Q: What is the starting design, and how does it sit? These are the two chains.

Target, a coil-containing protein from an unclassified Caudoviricetes virus: MQLFDIDYKKVEEVVVALQARNLSEEELKTMSVDQLASHVEFVNSSLRPLHVMVGALQDHTRKAKLMMQDKCVHPGEFRQSDSDNDPHNPRREWWCSKCGANI

Binder, an 82-residue minibinder: GPMTLRELAEQALEDAKQSVDENSDDLPEVLLILIRALIRLMELYDQAEEDGDYETAGDIQKLIEYALELIQEAIDSIQANQ

Here is the predicted structure of the unmutated complex.
């Protein structure tokens, strides 16, 4: 499974570095505009790989779910419909409660 | 008897949520807590798949998805506060 190819040790090191530079409001008040701009850039550049990690993991999970849904035979006892059978919607929506697919 | 993989995963996430509540004013600490919980959930997920317990693996995957949403929220909050 490719879900766990991420180098979590490196990710943890980035967060530890961010935590080590978690400046208090009092510390921020003593900084010049240039120092504050550098701090903002440090925070943003530190967060960028975490955004990438989260996005990659969410994408992987979505793809795995779609593959599971495509392979499911949707057994009859798991086929569900909206309990609210709206008469203005001539096509009732059905789904498989085993895998979550629309059918 | 010993805890099941699903119970261990639920415990890990619940313990992380408790720690987040205790550290809610320290967003980098919140992020670290959640990433460590995510790593633990992924280890438990891998074990469930190795055991062939795909129902449990699916339940743990839902916990992983939730942890990722919390991590995203923490990242966004840190970015918004600078």
């Amino acid at each position: 499974m490719q879900l766990f190819d991420i180098d979590y040790k490196k990710v943890e090191e980035v967060v530890v570095a961010l935590q080590a530079r978690n400046l208090s409001e009092e510390e921020l008040k003593t900084m010049s505009v240039d120092q504050l701009a550098s701090h903002v850039e440090f925070v943003n550049s530190s967060l960028r790989p975490l955004h990438v990690m989260v996005g990659a993991l969410q994408d992987h999970t979505r793809k795995a779910k779609l593959m599971m849904q495509d392979k499911c035979v949707h057994p009859g006892e798991f086929r569900q419909s909206d309990s609210d059978n709206d008469p203005h919607n001539p096509r009732r929506e059905w789904w498989c409660s085993k895998c979550g697919a629309n059918i | 008897g010993p805890m099941t993989l699903r119970e261990l995963a639920e415990q890990a996430l619940e313990d992380a949520k408790q720690s987040v509540d205790e550290n809610s004013d320290d967003l980098p600490e919140v992020l670290l807590i959640l990433i460590r919980a995510l790593i633990r959930l992924m280890e438990l997920y891998d074990q469930a798949e190795e055991d062939g317990d795909y129902e449990t693996a699916g339940d743990i995957q839902k916990l992983i998805e939730y942890a990722l949403e919390l991590i995203q929220e923490a990242i966004d909050s840190i970015q918004a506060n600078q």

A: Every structure and outcome here is computed rather than measured, with each edit's effect inferred from how a prediction rates the interface. The binder's second helix runs along the target from Tyr8 to Asn22, while its third follows the target from Val40 to Thr61. The contact is largely hydrophobic, with polar links such as a salt bridge between binder Arg36 and target Glu12.

Q: What does the binder edit Ile35Val do? The isoleucine rests against target Val11.

A: It ranks better and is carried forward. Valine meets target Glu12 instead, and binder Leu38 reaches target Met53. Losing a methyl group may let the helix settle more comfortably.

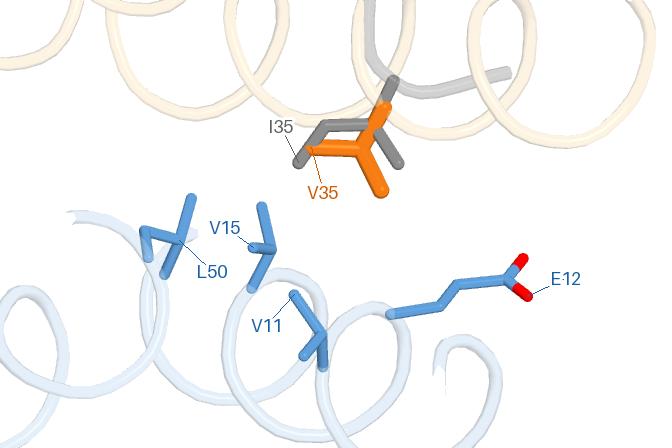
Ile35Val beside target Val11, Glu12, Val15 and Leu50, with the old side chain gray, the new one orange and target residues blue. Only one of the repeated predictions is pictured each time, with dashes for its possible hydrogen bonds; the text follows the consensus of the predictions, so the two can differ.

Q: And Ile39Met, where isoleucine lies against target Tyr8 and Glu12?

A: This candidate comes out behind in the prediction. Methionine keeps the same partners, so the contacts don't explain why. Perhaps its flexible chain fills the space less snugly.

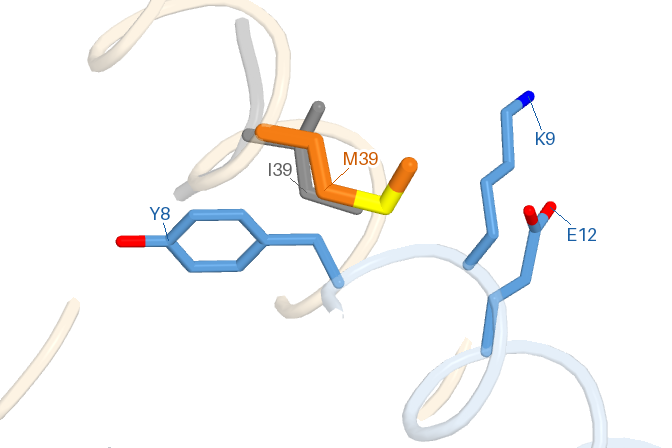
Ile39Met with target Tyr8, Lys9 and Glu12.

Q: Binder Leu32 covers target Val15 and Val16. What about Leu32Tyr?

A: It ranks worse. Tyrosine keeps Val15 but not Val16, and binder Arg36 loses its salt bridge. The ring may be too bulky for this patch.

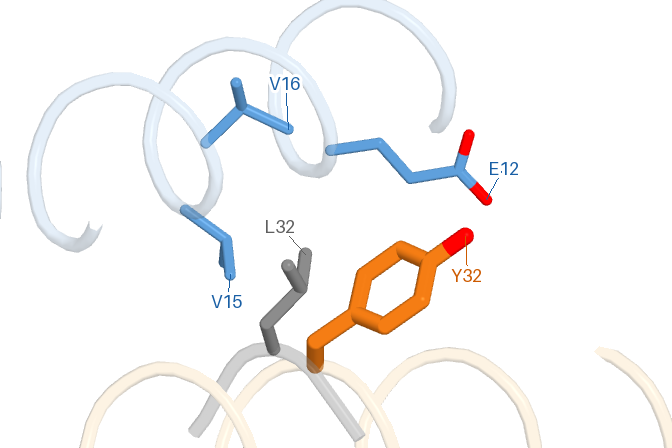
Leu32Tyr with target Glu12, Val15 and Val16.

Q: How does Leu38Met fare, given that leucine touches target Met53?

A: The prediction puts it behind. Methionine adds target Leu57, but binder Pro28 loses target Leu18. A longer reach here may disturb the fit elsewhere.

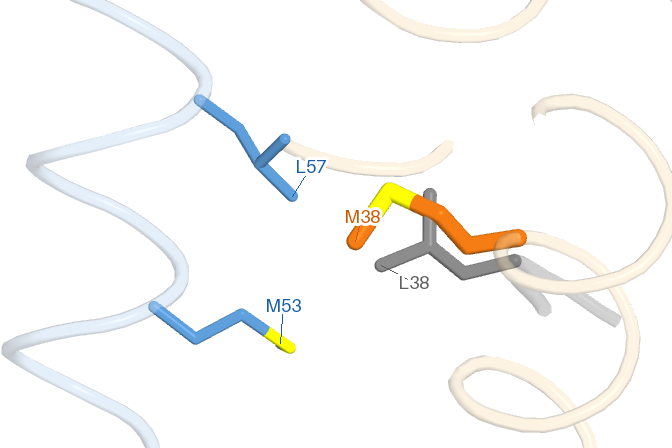
Leu38Met with target Met53 and Leu57.

Q: In a binder loop, Asp26 hydrogen-bonds to target Asn22. What happens with Asp26Thr?

A: The candidate ranks worse. Threonine only grazes Asn22, and its uncharged, branched side chain may suit this loop less well.

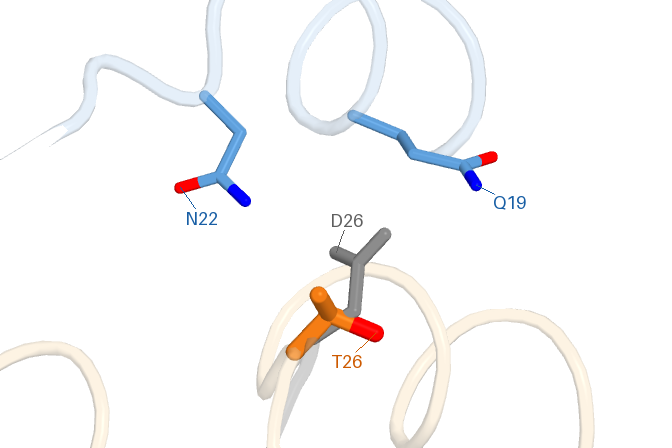
Asp26Thr with target Gln19 and Asn22.

Q: What about Glu65Arg, where glutamate leans on target Thr61?

A: It falls far behind, and the prediction cannot place the binder reliably, so there are no new contacts to read. Reversing the charge near target Lys65 could create repulsion.

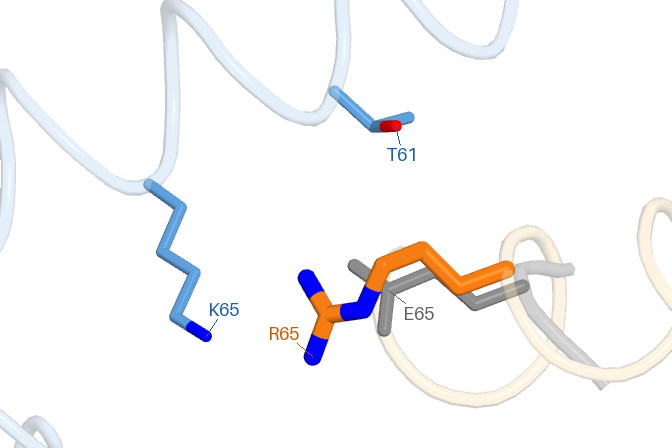
Glu65Arg with target Thr61 and Lys65.

Q: Binder Pro28 touches target Leu18, Gln19 and Asn22, and binder Arg36 pairs with target Glu12. What does Pro28Lys + Arg36Gln do?

A: The pair ranks far worse, with no trustworthy arrangement of the chains. It removes both a rigid ring near the start of the helix and a salt bridge, and either loss could be responsible.

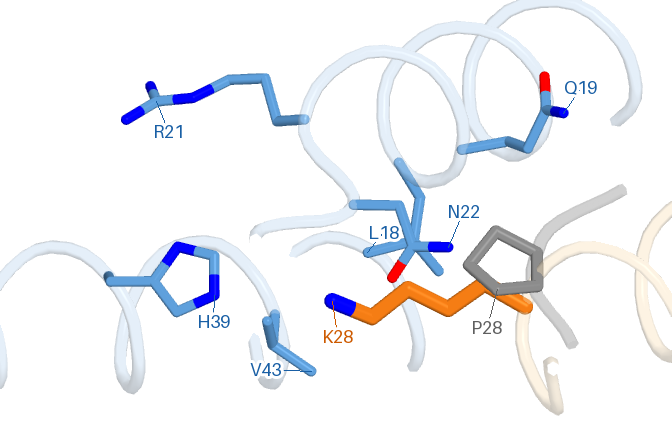
Pro28Lys with target Leu18, Gln19, Arg21, Asn22, His39 and Val43.

Q: And Leu32Ala, replacing the leucine over target Val15 and Val16?

A: That comes out far behind. Alanine touches target Gln19 in place of the valines, and binder Leu31 also loses Val15. A methyl group is probably too small to cover this hydrophobic patch.

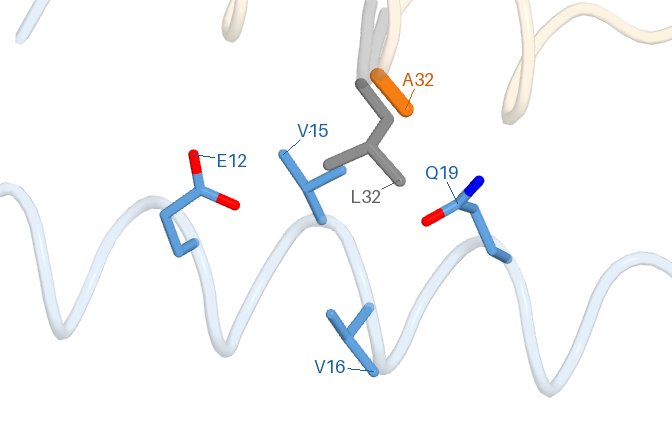
Leu32Ala with target Glu12, Val15, Val16 and Gln19.

Q: Binder Gln61 just brushes target Thr61 and Ala64. How does Gln61Trp do?

A: It comes out ahead and joins Val35 in the best design so far. Tryptophan lies against target Leu3 and His60 and hydrogen-bonds to target Thr61. Its broad ring probably fills space that glutamine leaves open, outweighing a lost hydrogen bond between binder Gln82 and target Asn44.

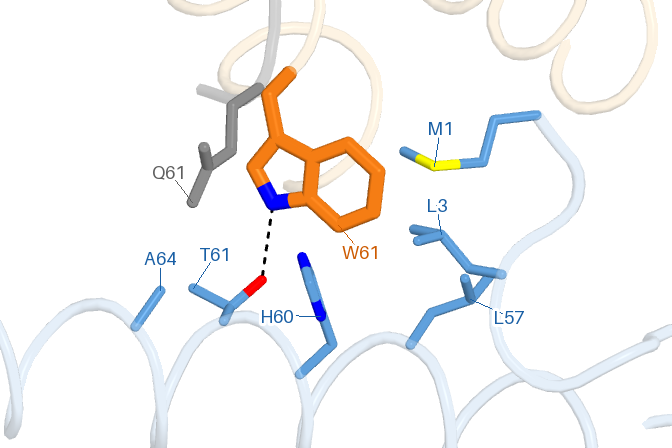
Gln61Trp with target Met1, Leu3, Leu57, His60, Thr61 and Ala64.

Q: What about Leu32Ala + Leu38Thr? The first leucine contacts target Val15 and Val16, the second target Met53.

A: This ranks worse than the best design so far. Alanine again meets target Gln19, threonine only skims target Leu57, and binder Trp61 loses target Leu3. Reduced hydrophobic cover is a likely cause, though the threonine's own effect is unclear.

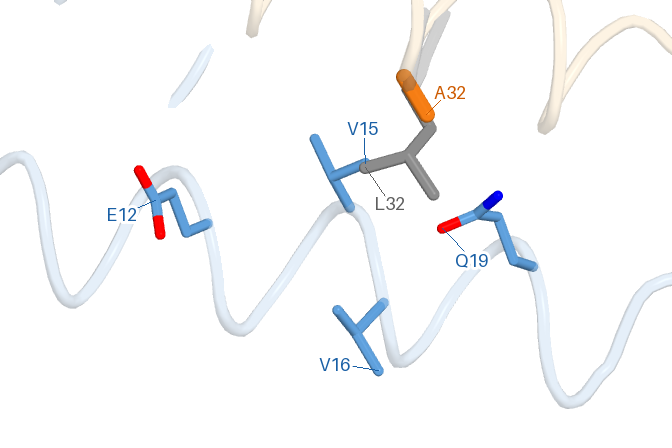
Leu32Ala with target Glu12, Val15, Val16 and Gln19.

Q: Binder Ile39 meets target Tyr8 and Glu12, while binder Leu68 meets target Val54 and Leu57. What comes of Ile39Val + Leu68Phe?

A: The candidate lands far behind, and its placement on the target is uncertain. Valine might leave a gap, or phenylalanine might crowd the target helix, but the two effects cannot be separated.

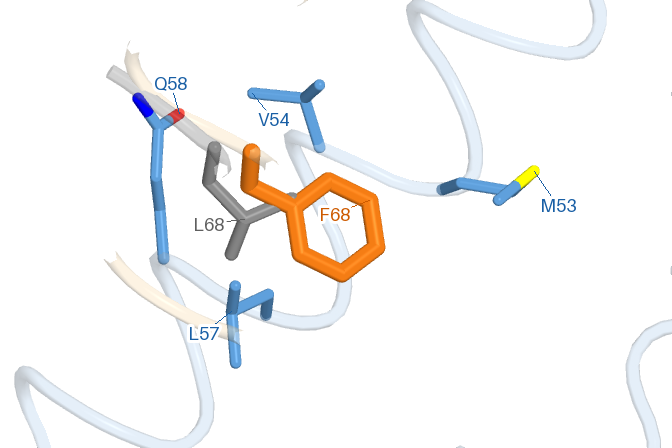
Leu68Phe with target Met53, Val54, Leu57 and Gln58.

Q: And Asp46Glu + Ile75Leu? The aspartate has no consistent target partner, and the isoleucine sits against target Leu47, Leu50 and His51.

A: The ranking is essentially unchanged, so neither edit is kept. Leucine holds the same partners, and glutamate only brushes target Met1 and Leu3. Both swaps seem to preserve the local chemistry.

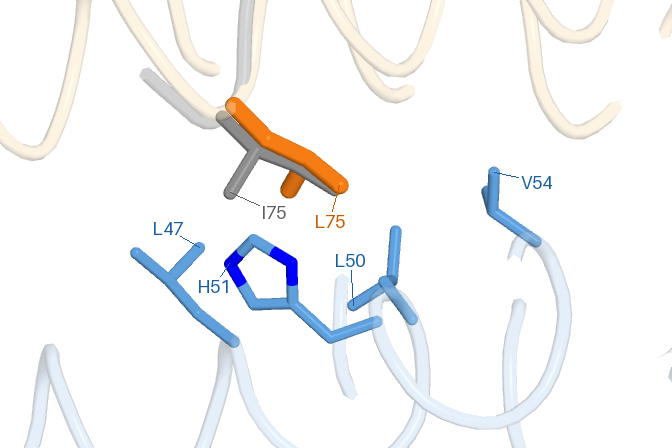
Ile75Leu with target Leu47, Leu50, His51 and Val54.

Q: What does Pro28Thr do to the proline's place against target Leu18, Gln19 and Asn22?

A: It comes out about level and is not kept. Threonine retains Leu18 and Gln19. Binder Asp26 loses its hydrogen bond, but binder Gln79 and Gln82 gain bonds to target His51 and Asn44, which may compensate.

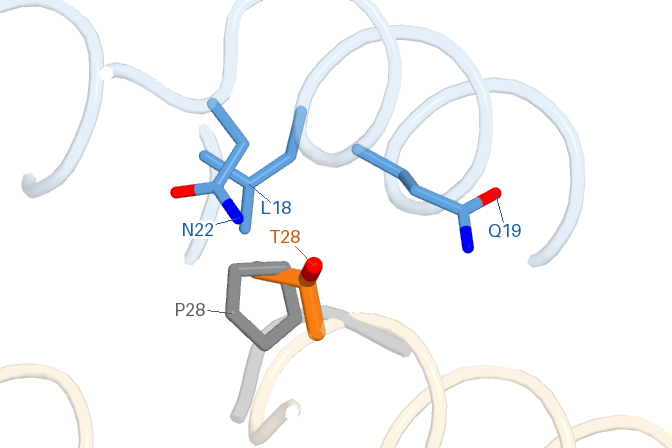
Pro28Thr with target Leu18, Gln19 and Asn22.

Q: Binder Leu31 lies between target Val15 and Leu50. What about Leu31Trp?

A: It ranks far worse. The binder shifts, with tryptophan against target Leu47, Leu50 and His51, and binder Pro28 loses its contacts. The ring seems too large to fit between these target helices.

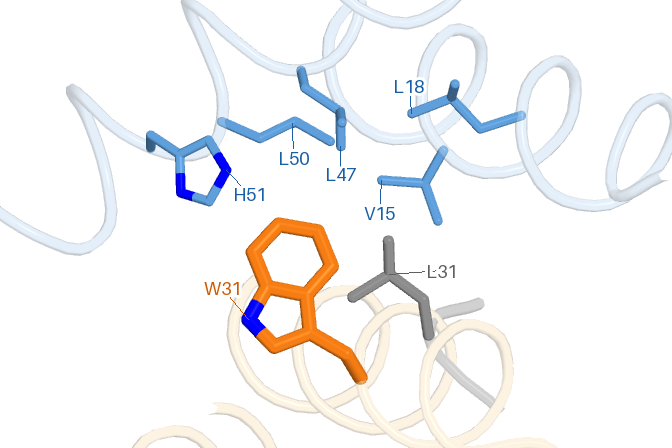
Leu31Trp with target Val15, Leu18, Leu47, Leu50 and His51.

Q: How does Leu34Tyr + Gln79Glu fare? The leucine makes no lasting target contact, and the glutamine touches target Leu47.

A: The pair comes out ahead, and both edits are carried forward. Glutamate keeps Leu47 and hydrogen-bonds to target His51, while tyrosine has no consistent target partner. Binder Met42 gains target Met1 and Phe4, though binder Trp61 loses target Leu3. A carboxylate may suit the histidine, or tyrosine may adjust the binder's own packing, so neither edit can take the credit alone.

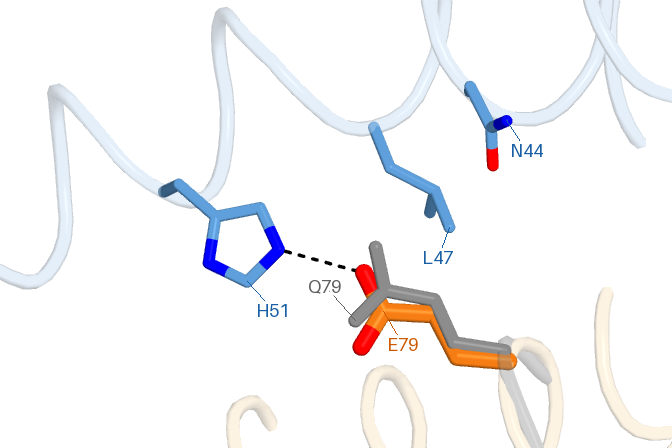
Gln79Glu with target Asn44, Leu47 and His51.

Q: What about Asp26Glu + Leu32His? The aspartate bonds to target Asn22, and the leucine covers target Val15 and Val16.

A: This candidate ranks worse. Glutamate keeps the Asn22 bond. Histidine retains Val15 and hydrogen-bonds to target Glu12 and Gln19, but the Val16 contact and binder Arg36's salt bridge disappear. The new polar links may not repay those losses, although either edit could contribute.

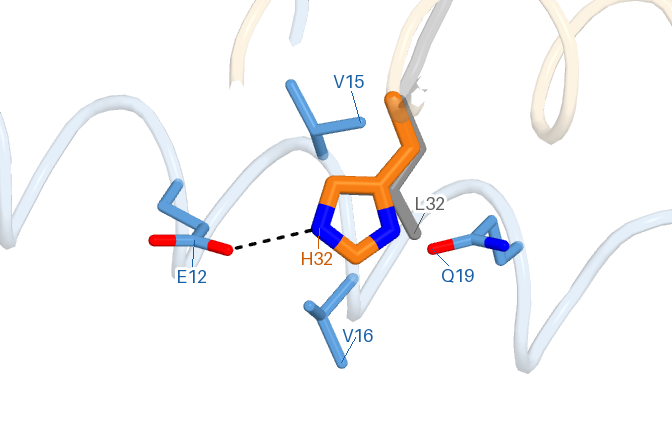
Leu32His with target Glu12, Val15, Val16 and Gln19.

Q: And Pro28Ile, where proline touches target Leu18, Gln19 and Asn22?

A: It comes out behind. Isoleucine keeps those partners, so the local contacts offer no explanation. At the helix's far end, binder Met42 and Glu43 lose target Met1, and binder Tyr45 loses target Leu3, suggesting a small change in how the helix sits.

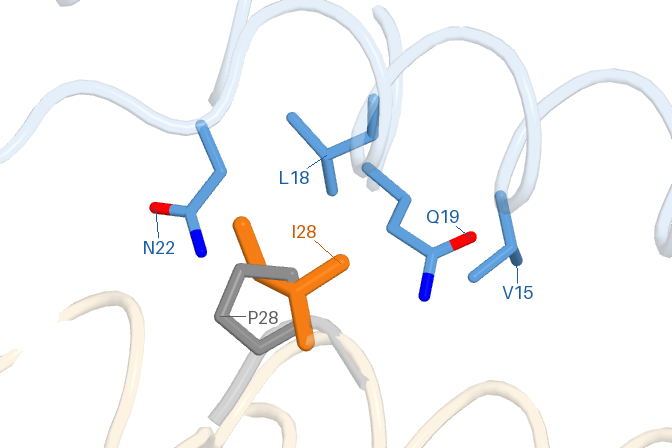
Pro28Ile with target Val15, Leu18, Gln19 and Asn22.

Q: Which design is best overall?

A: The one carrying Leu34Tyr + Ile35Val + Gln61Trp + Gln79Glu. It ranks far better than the start, and its interface is predicted with confidence.

Final binder: GPMTLRELAEQALEDAKQSVDENSDDLPEVLLIYVRALIRLMELYDQAEEDGDYETAGDIWKLIEYALELIQEAIDSIEANQ

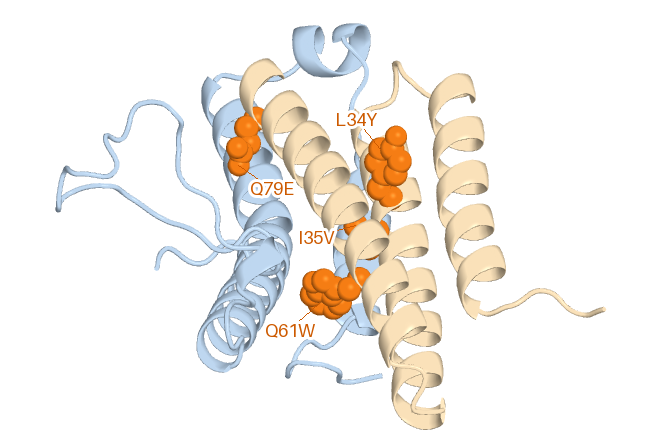
The whole final complex, with the target pale blue, the binder pale orange and side chains that differ from the start as orange spheres.

Q: What does this target want from a binder?

A: The predictions favor medium-sized, branched hydrophobic side chains in the middle of the interface. On the binder's second helix, that means Leu31 against target Val15 and Leu50, Leu32 over target Val15 and Val16, Leu38 at target Met53 and Ile39 at target Tyr8, with the smaller valine at position 35. On its third helix, Leu68 meets target Val54 and Leu57, and isoleucine or leucine at position 75 meets target Leu47, Leu50 and His51.

A large aromatic is favored at binder position 61, where the final tryptophan touches target Phe4 and His60, near where binder Met42 covers the target's N-terminal residues. At binder position 28, proline and threonine do about equally well. The best design also keeps polar partners: binder Asp26 for target Asn22, binder Arg36 for target Glu12 and binder Glu65 beside target Thr61. Binder Glu79 pairs with target His51, though its support comes only together with Tyr34.

In the binder, the predictions argue against bulky rings at 31 or 32, alanine at 32, methionine at 38 or 39, threonine at 26, isoleucine at 28 and arginine at 65. Extra contacts or hydrogen bonds are not favored when they unsettle the surrounding fit.